Redesigning a minibinder against cytochrome b562

The target is cytochrome b562 from Marinomonas.

Target sequence: MLPFKALLAASAIAVSLSAPVYGHGHGDCHDTKLHNYMEDMKTDLKSLSFEIRSGNTENALTRIDSIRQNLTLSRSETPYLLKEKTLSAEELSQRMADYQKVIDDTSSVFNKLKVAVSENDQDSVKSLVKEVGKLRKIGHRTFQFEC

Starting binder: SVRRYRRRLRRLRRRLEDGGADPDDVVFEFQRVFAELDEGGADPSEILEPIIDVYKYARFAFGEDSDAAAFLYLAIFAQLDDDDWDEFLDAVDR

A model of the two together, with the target as the first chain:
């Protein structure tokens, strides 16, 4: 199964154009910390879907906390495609700021989702899940984190 | 091969069209298809159209804000890669 990328618009290493990484694209996207965080979050999301449906609130909250932790870890990584592009320092800084904003917005939604799940607020859960879906699309269109 | 999963999703869509489908049964069967697809290593991209169809028919049958629609949405979100998710949202947000 492919890694789950849109919740997880990448990471926060401010890198002057990392020429060794850019020039060859040989940094295997699948061997990065960011890829591992995204893979872990994908596993958590599949479990979360089942746990919310089953009414297993404690398990659902555990999965949300794991997702929140992986979002925090992802924030400090640089998206693979940003490493490959020839970008000025200013362009890279702007793209990293945009990436980190998507991560922060996604984290905020999962913070609210934790509260909604813990309170069994099904209307908020439904709304927040749709919001996460839209943030995934924005992150994907903006940063193209797919290997 | 994804042909068996495609047929199961098309059958699920027909149950939704016929009316009277139990929302919990629909969500359960849908999630089982994804679990089996994962176990077999099959690519959900090959069955994206029937995935979209089941979701649309479930929204029509149970309501856009139903619990069943929300659980299907979350299951699909967890299953699809970014390109397929983008295509899914384009198809269902209209």
């Amino acid at each position: 199964m492919l890694p789950f990328k849109a919740l997880l618009a990448a990471s926060a290493i401010a890198v002057s154009l990392s020429a060794p990484v850019y020039g060859h694209g040989h940094g295997d996207c699948h061997d990065t910390k960011l890829h591992n965080y995204m893979e872990d979050m994908k596993t958590d999301l599949k479990s979360l879907s089942f746990e919310i449906r089953s009414g297993n609130t404690e398990n659902a909250l555990t999965r949300i906390d794991s997702i929140r932790q992986n979002l925090t870890l992802s924030r400090s990584e640089t998206p693979y495609l940003l490493k490959e592009k020839t970008l000025s320092a200013e362009e890279l800084s702007q793209r990293m700021a945009d990436y980190q904003k998507v991560i922060d917005d996604t984290s905020s939604v999962f913070n609210k989702l934790k509260v909604a799940v813990s309170e069994n607020d099904q209307d908020s859960v439904k709304s927040l899940v749709k919001e996460v879906g839209k943030l995934r699309k924005i992150g994907h269109r903006t940063f193209q984190f797919e290997c | 091969s994804v042909r068996r999963y495609r047929r199961r999703l098309r059958r699920l869509r027909r149950r939704l069209e016929d009316g009277g489908a139990d929302p919990d049964d629909v969500v359960f069967e849908f999630q089982r298809v994804f679990a089996e697809l994962d176990e077999g290593g099959a690519d959900p991209s090959e069955i994206l159209e029937p995935i979209i169809d089941v979701y649309k028919y479930a929204r029509f049958a149970f309501g856009e804000d139903s619990d069943a629609a929300a659980f299907l949405y979350l299951a699909i979100f967890a299953q699809l890669d970014d390109d397929d998710w983008d295509e899914f949202l384009d198809a269902v947000d209209r």

Every structure and every change in binding described here comes from computation, not experiment.

What does the replacement F77→L do to the starting binder, our first template? Its F77, on helix 4, rests against target L45, V132, G133 and R136 and makes a backbone hydrogen bond to R136.

Prediction: The mutant scores far above the start and becomes the template. Leucine keeps all these contacts, while a hydrogen bond to target R53 passes from binder D24 to Q31. The smaller side chain probably fits this spot more comfortably than a ring.

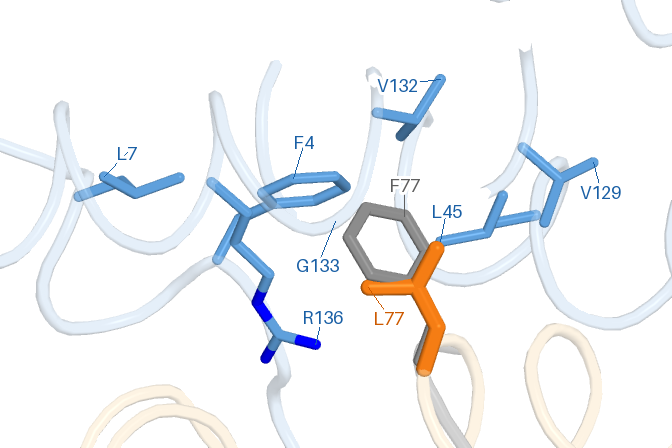
F77→L near target L45, V132, G133 and R136, with the old side chain gray, the new one orange and target residues blue. The close-ups each come from a single predicted structure, whose polar contacts are dashed; the text counts only contacts that most of the models share.

How does W85→E fare? Binder W85, on helix 5, lies against target G133 and R136 and donates a hydrogen bond to the G133 backbone.

Prediction: It is expected to destabilize the complex greatly, so the template stays. Glutamate forms a salt bridge with target R136 and touches H140, but leaves G133, and the binder shifts. An ion pair seems a poor substitute for nonpolar bulk here.

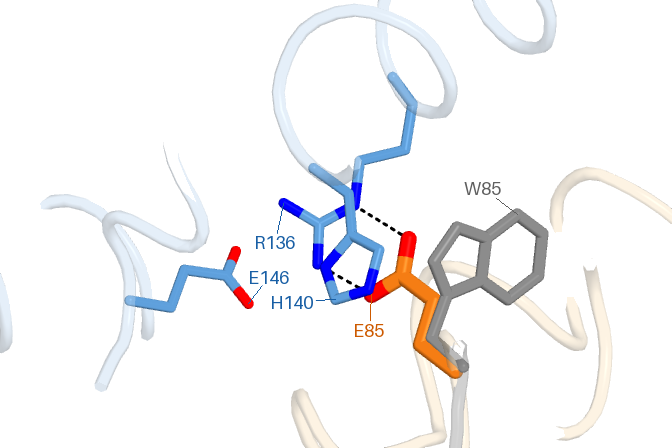
W85→E near target R136, H140 and E146, with the old binder laid onto the new pose.

What if D82→Q accompanies W85→D? Binder D82 has a salt bridge with target R136 and touches H140, while W85 covers target G133 and R136.

Prediction: The pair is far inferior by the score and is dropped. D85 takes over the salt bridge, Q82 keeps only target H140, and binder L77 loses its packing against target V132, G133 and R136. Lost nonpolar contact is a likely cause, though the replacements cannot be separated.

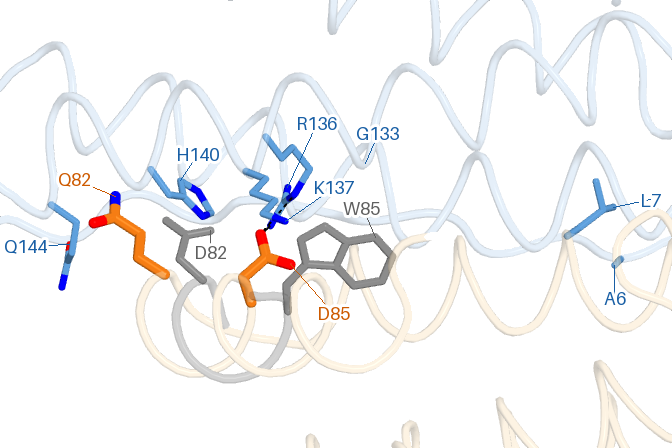
D82→Q and W85→D beside target G133, R136 and H140.

What comes of F28→M with Y73→H? Binder F28 only grazes target R53, whereas Y73 stretches across target V129, K130 and G133.

Prediction: This mutant scores below the template and is set aside. M28 remains marginal, and H73 reaches only target V129. The smaller, more polar ring may cover too little of the target helix, although methionine could also contribute.

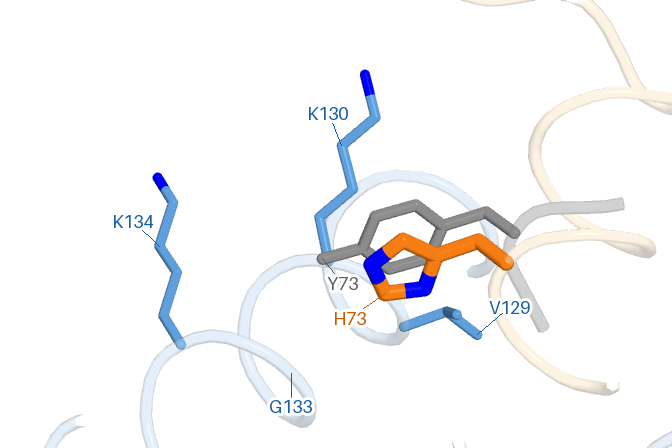
Y73→H beside target V129, K130 and G133.

How do D83→Q and W85→Q perform together? Binder D83 hydrogen-bonds to target H140, near where W85 meets target G133 and R136.

Prediction: They score far below the template, which stands. The mutant cannot be placed reliably on the target, so its contacts are unknown. A polar side chain at binder position 85 is again a suspect, but it is not the only change.

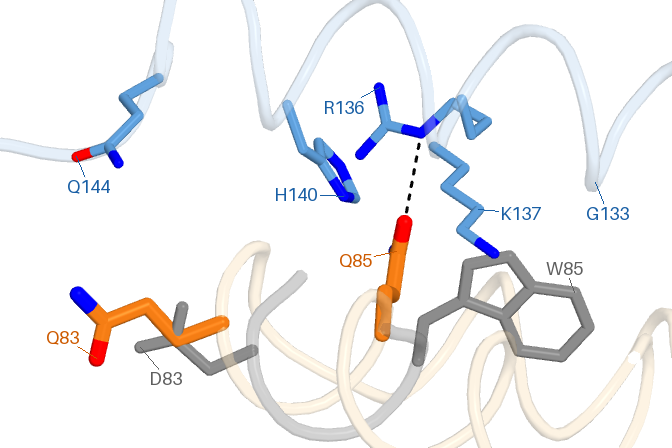
D83→Q and W85→Q with target G133, R136 and H140.

What happens with L77→Y? Binder L77 sits among target L45, V132, G133 and R136.

Prediction: Tyrosine is predicted to destabilize the complex greatly, and leucine stays. It touches the same residues, and the binder even gains hydrogen bonds elsewhere, so the contacts do not explain the loss. Since phenylalanine also trails leucine, the site may be too tight for an aromatic ring.

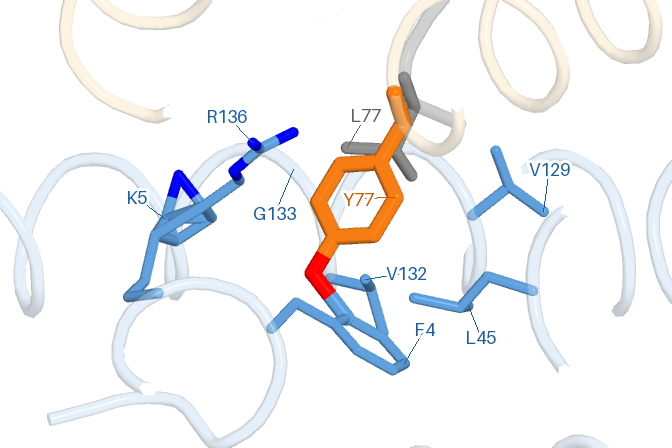
L77→Y among target L45, V132, G133 and R136.

What is the effect of Y73→E? The binder's tyrosine lies over target V129, G133 and the positively charged K130.

Prediction: The mutant is inferior by the score and is not kept. Glutamate makes a salt bridge with target K130 but gives up the ring's packing. As with histidine, the likely cost is reduced coverage of this surface.

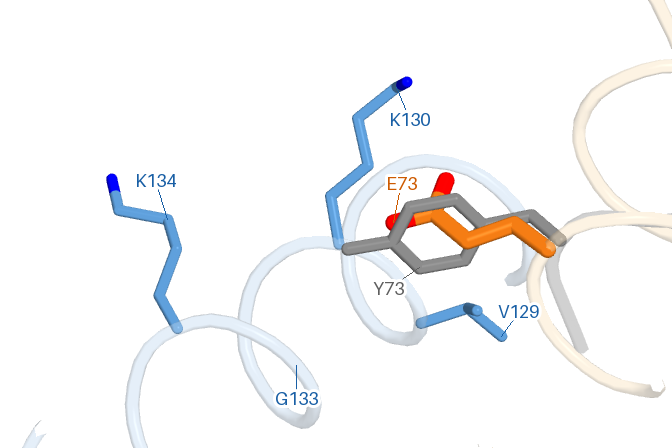
Y73→E near target V129, K130 and G133.

Where does Q31→F, on helix 2, lead? Binder Q31 leans on target R53 and hydrogen-bonds to it.

Prediction: It is predicted to stabilize the complex and enters the template. Phenylalanine lies against target S49 and R53. A flat ring along the arginine side chain plausibly outweighs both the missing hydrogen bond and a salt bridge lost between binder D86 and target K137.

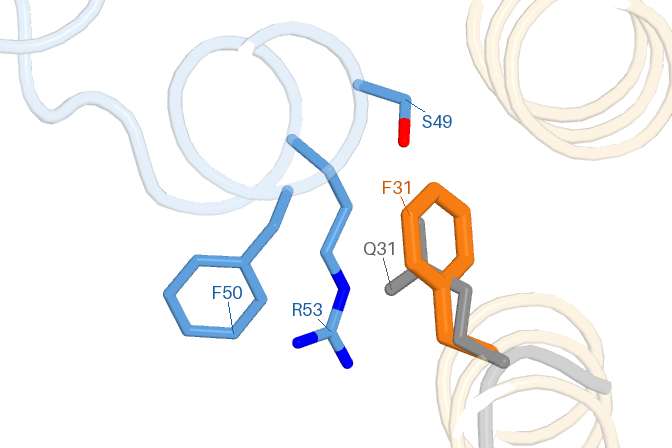
Q31→F beside target S49, F50 and R53.

How does the complex respond to A78→H? Binder A78, with just a methyl side chain, touches target L45 and K46.

Prediction: The mutant falls far below the template, so alanine remains. Histidine keeps both neighbors and adds a hydrogen bond to target S49, so the contacts offer no clear reason. Perhaps a bulky polar ring is costly to bury where a methyl group suffices.

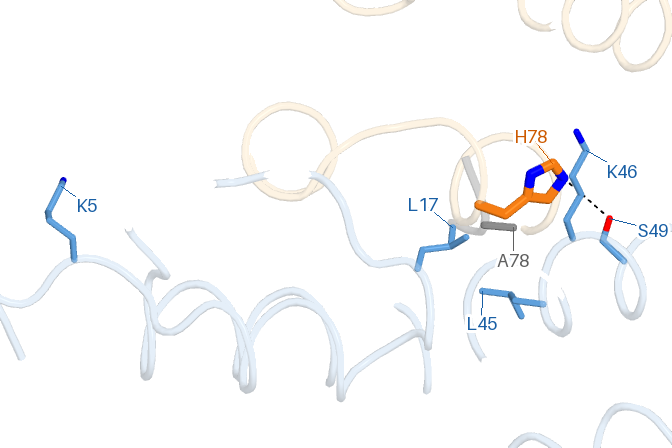
A78→H near target L45, K46 and S49.

What about F71→L? Binder F71 rests on target I52 and R53.

Prediction: It scores about level with the template, which is unchanged. Leucine meets the same residues, and binder D86 regains its salt bridge to target K137. An aromatic ring appears unnecessary here.

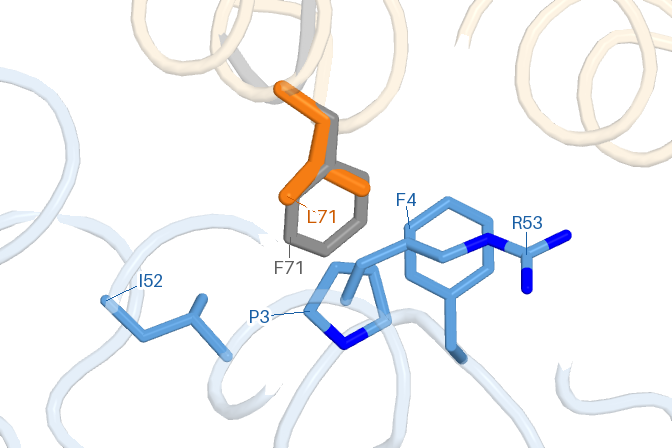
F71→L near target I52 and R53, with the old binder laid onto the new pose.

What follows from L74→D with D83→E? Binder L74 touches target S49, I52 and V129, while D83 hydrogen-bonds to target H140 and lies near the similarly charged E146.

Prediction: The pair is expected to destabilize the complex severely and is discarded. No dependable arrangement of the two proteins emerges. Placing a charge against isoleucine and valine seems more disruptive than lengthening an existing acid, but neither replacement is tested alone.

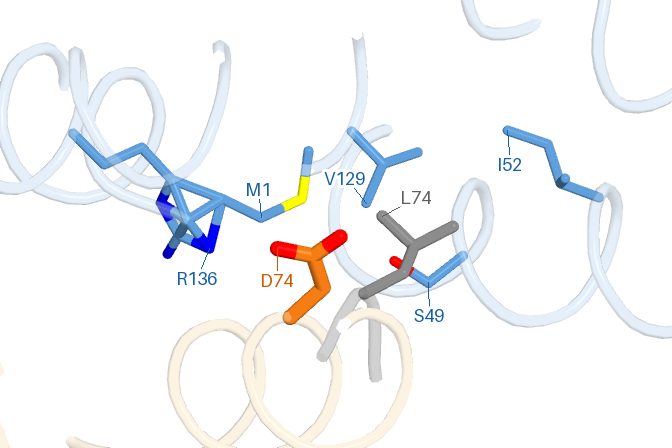
L74→D with target S49, I52 and V129.

How does L74→F do alongside Q79→Y? Binder L74 contacts target S49, I52 and V129, and Q79 hardly reaches target K46.

Prediction: This mutant is superior by the score, and both replacements join the template. F74 keeps leucine's partners and adds target L45 and L48, while Y79 settles against target K46. Binder Y73 loses target G133. Broader nonpolar contact probably explains the gain, and either ring could be responsible.

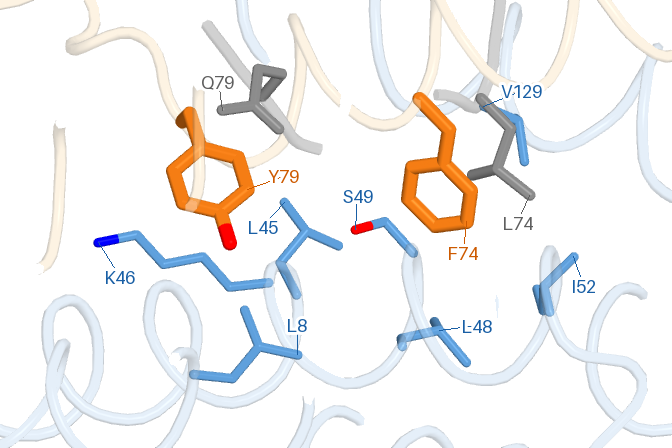
L74→F and Q79→Y among target L45, K46, L48, I52 and V129.

What do F28→A and A70→F do together? Binder F28 just brushes target R53, and A70 touches only target K126.

Prediction: They are predicted to stabilize the complex, and both are carried forward. F70 spreads over target V125, K126 and V129, while A28 stays peripheral and binder F74 loses target L45. Covering the valines is a plausible benefit, although the share due to A28 is unknown.

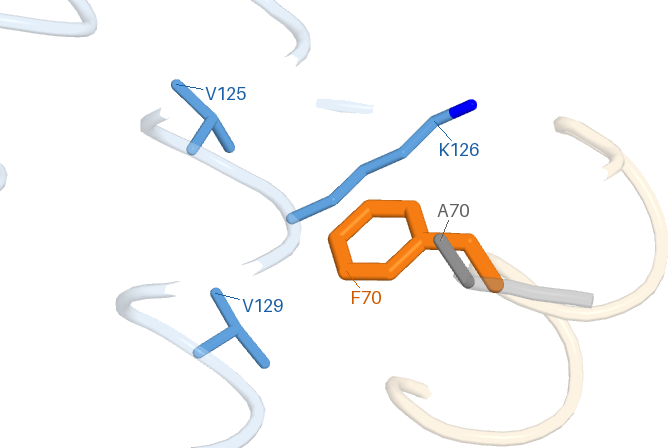
A70→F beside target V125, K126 and V129.

What results from W85→Y with D86→S? Binder W85 still covers target G133 and R136, and D86 forms salt bridges with target K137 and R141.

Prediction: The score hardly moves, and the template is retained. Tyrosine reproduces tryptophan's packing and its hydrogen bond to the target G133 backbone. Serine gives up the salt bridges, and binder D90 loses its own to target R141, suggesting that these ion pairs add little, unless tyrosine compensates.

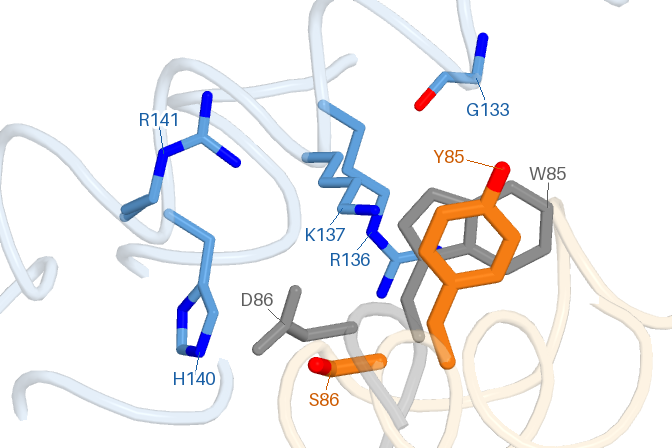
W85→Y and D86→S near target G133, R136, K137 and R141.

And E49→D with W85→F? Binder E49, on helix 3, has no lasting contact with the target, while W85 supplies both packing and a hydrogen bond at target G133.

Prediction: The mutant roughly ties with the template and is not adopted. D49 still has no stable partner. F85 lies against target G133 and R136 without the hydrogen bond, which therefore looks dispensable.

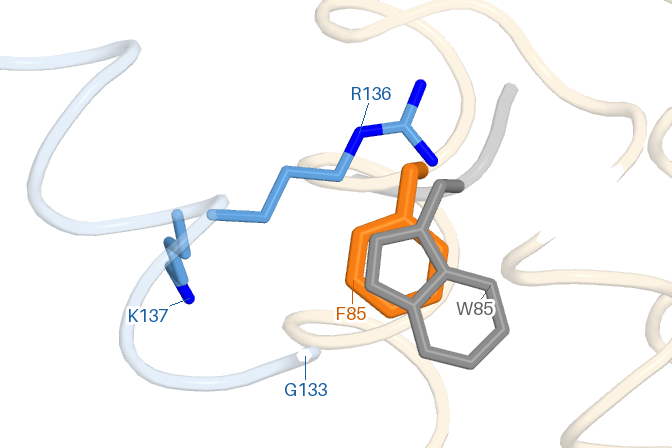
W85→F beside target G133, R136 and K137.

What does Y73→F change? In the current template, binder Y73 contacts target V129 and K130.

Prediction: Computed stability is about the same, and tyrosine stays. Phenylalanine holds both contacts, suggesting that the ring matters more than its hydroxyl group.

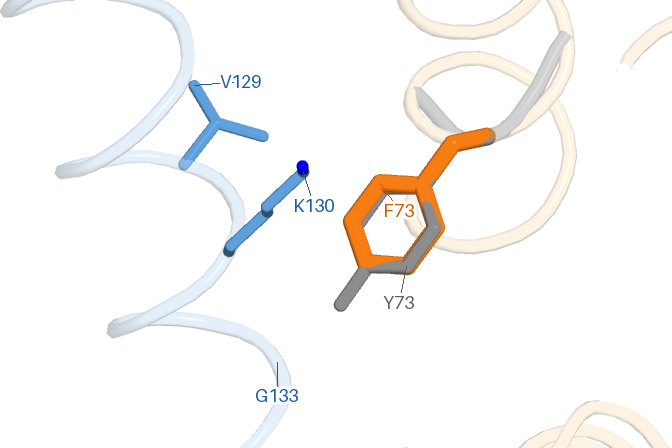
Y73→F near target V129, K130 and G133.

How does W85→L fare with D90→N? Binder W85 lies over target G133 and R136, and D90 pairs with the charges of target K137 and R141.

Prediction: The mutant is on a par with the template, which is kept. Leucine touches target R136 but not G133, and asparagine trades the salt bridges for hydrogen bonds. Across the mutants at binder position 85, hydrophobic character seems to count more than aromaticity.

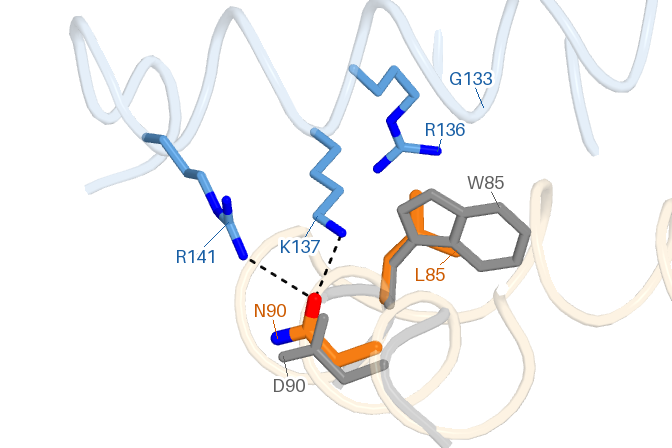
W85→L and D90→N with target G133, R136, K137 and R141.

What does F71→L do now that phenylalanines occupy binder positions 70 and 74? F71 still meets target I52 and R53.

Prediction: It again scores about the same, and the template stands. Leucine now touches only target R53, so contact with I52 from this position appears to matter little.

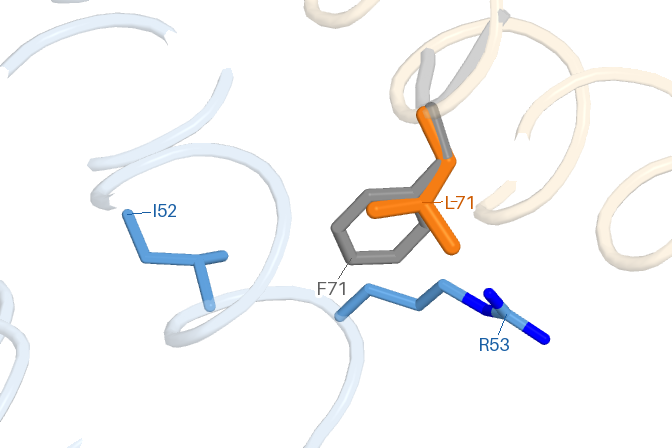
F71→L beside target I52 and R53.

The best design carries F28→A, Q31→F, A70→F, L74→F, F77→L and Q79→Y. It scores far above the start, and its interface is modelled with confidence.

Final binder: SVRRYRRRLRRLRRRLEDGGADPDDVVAEFFRVFAELDEGGADPSEILEPIIDVYKYARFAFGEDSDAAFFLYFAILAYLDDDDWDEFLDAVDR

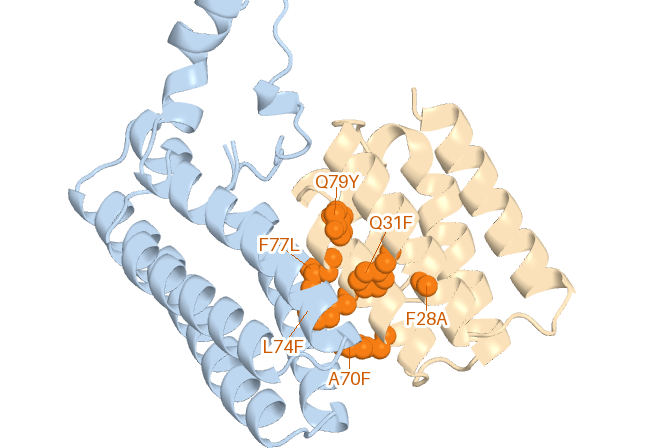
The final complex, with the target pale blue, the binder pale orange and side chains that differ from the start as orange spheres.

The predictions favor a largely nonpolar face on binder helix 4, sized to each site. They prefer leucine over phenylalanine or tyrosine at 77, against target V132 and G133, and alanine over histidine at 78, against target L45 and K46. Tyrosine or phenylalanine suits 73, over target V129 and K130, and phenylalanine or leucine serves at 71. Rings at 70, 74 and 79, covering target V125, V129, L48, I52 and K46, are favored too, though only on evidence from paired replacements.

On the flanking helices, the predictions favor phenylalanine at binder position 31, against target S49 and R53, and a sizeable hydrophobic residue at 85, against target R136. The binder's acids at 86 and 90 complement target K137 and R141, but each appears replaceable. What the predictions disfavor is trading packing for charge or polarity at binder positions 73 and 85, even when a salt bridge results, and probably also at 74.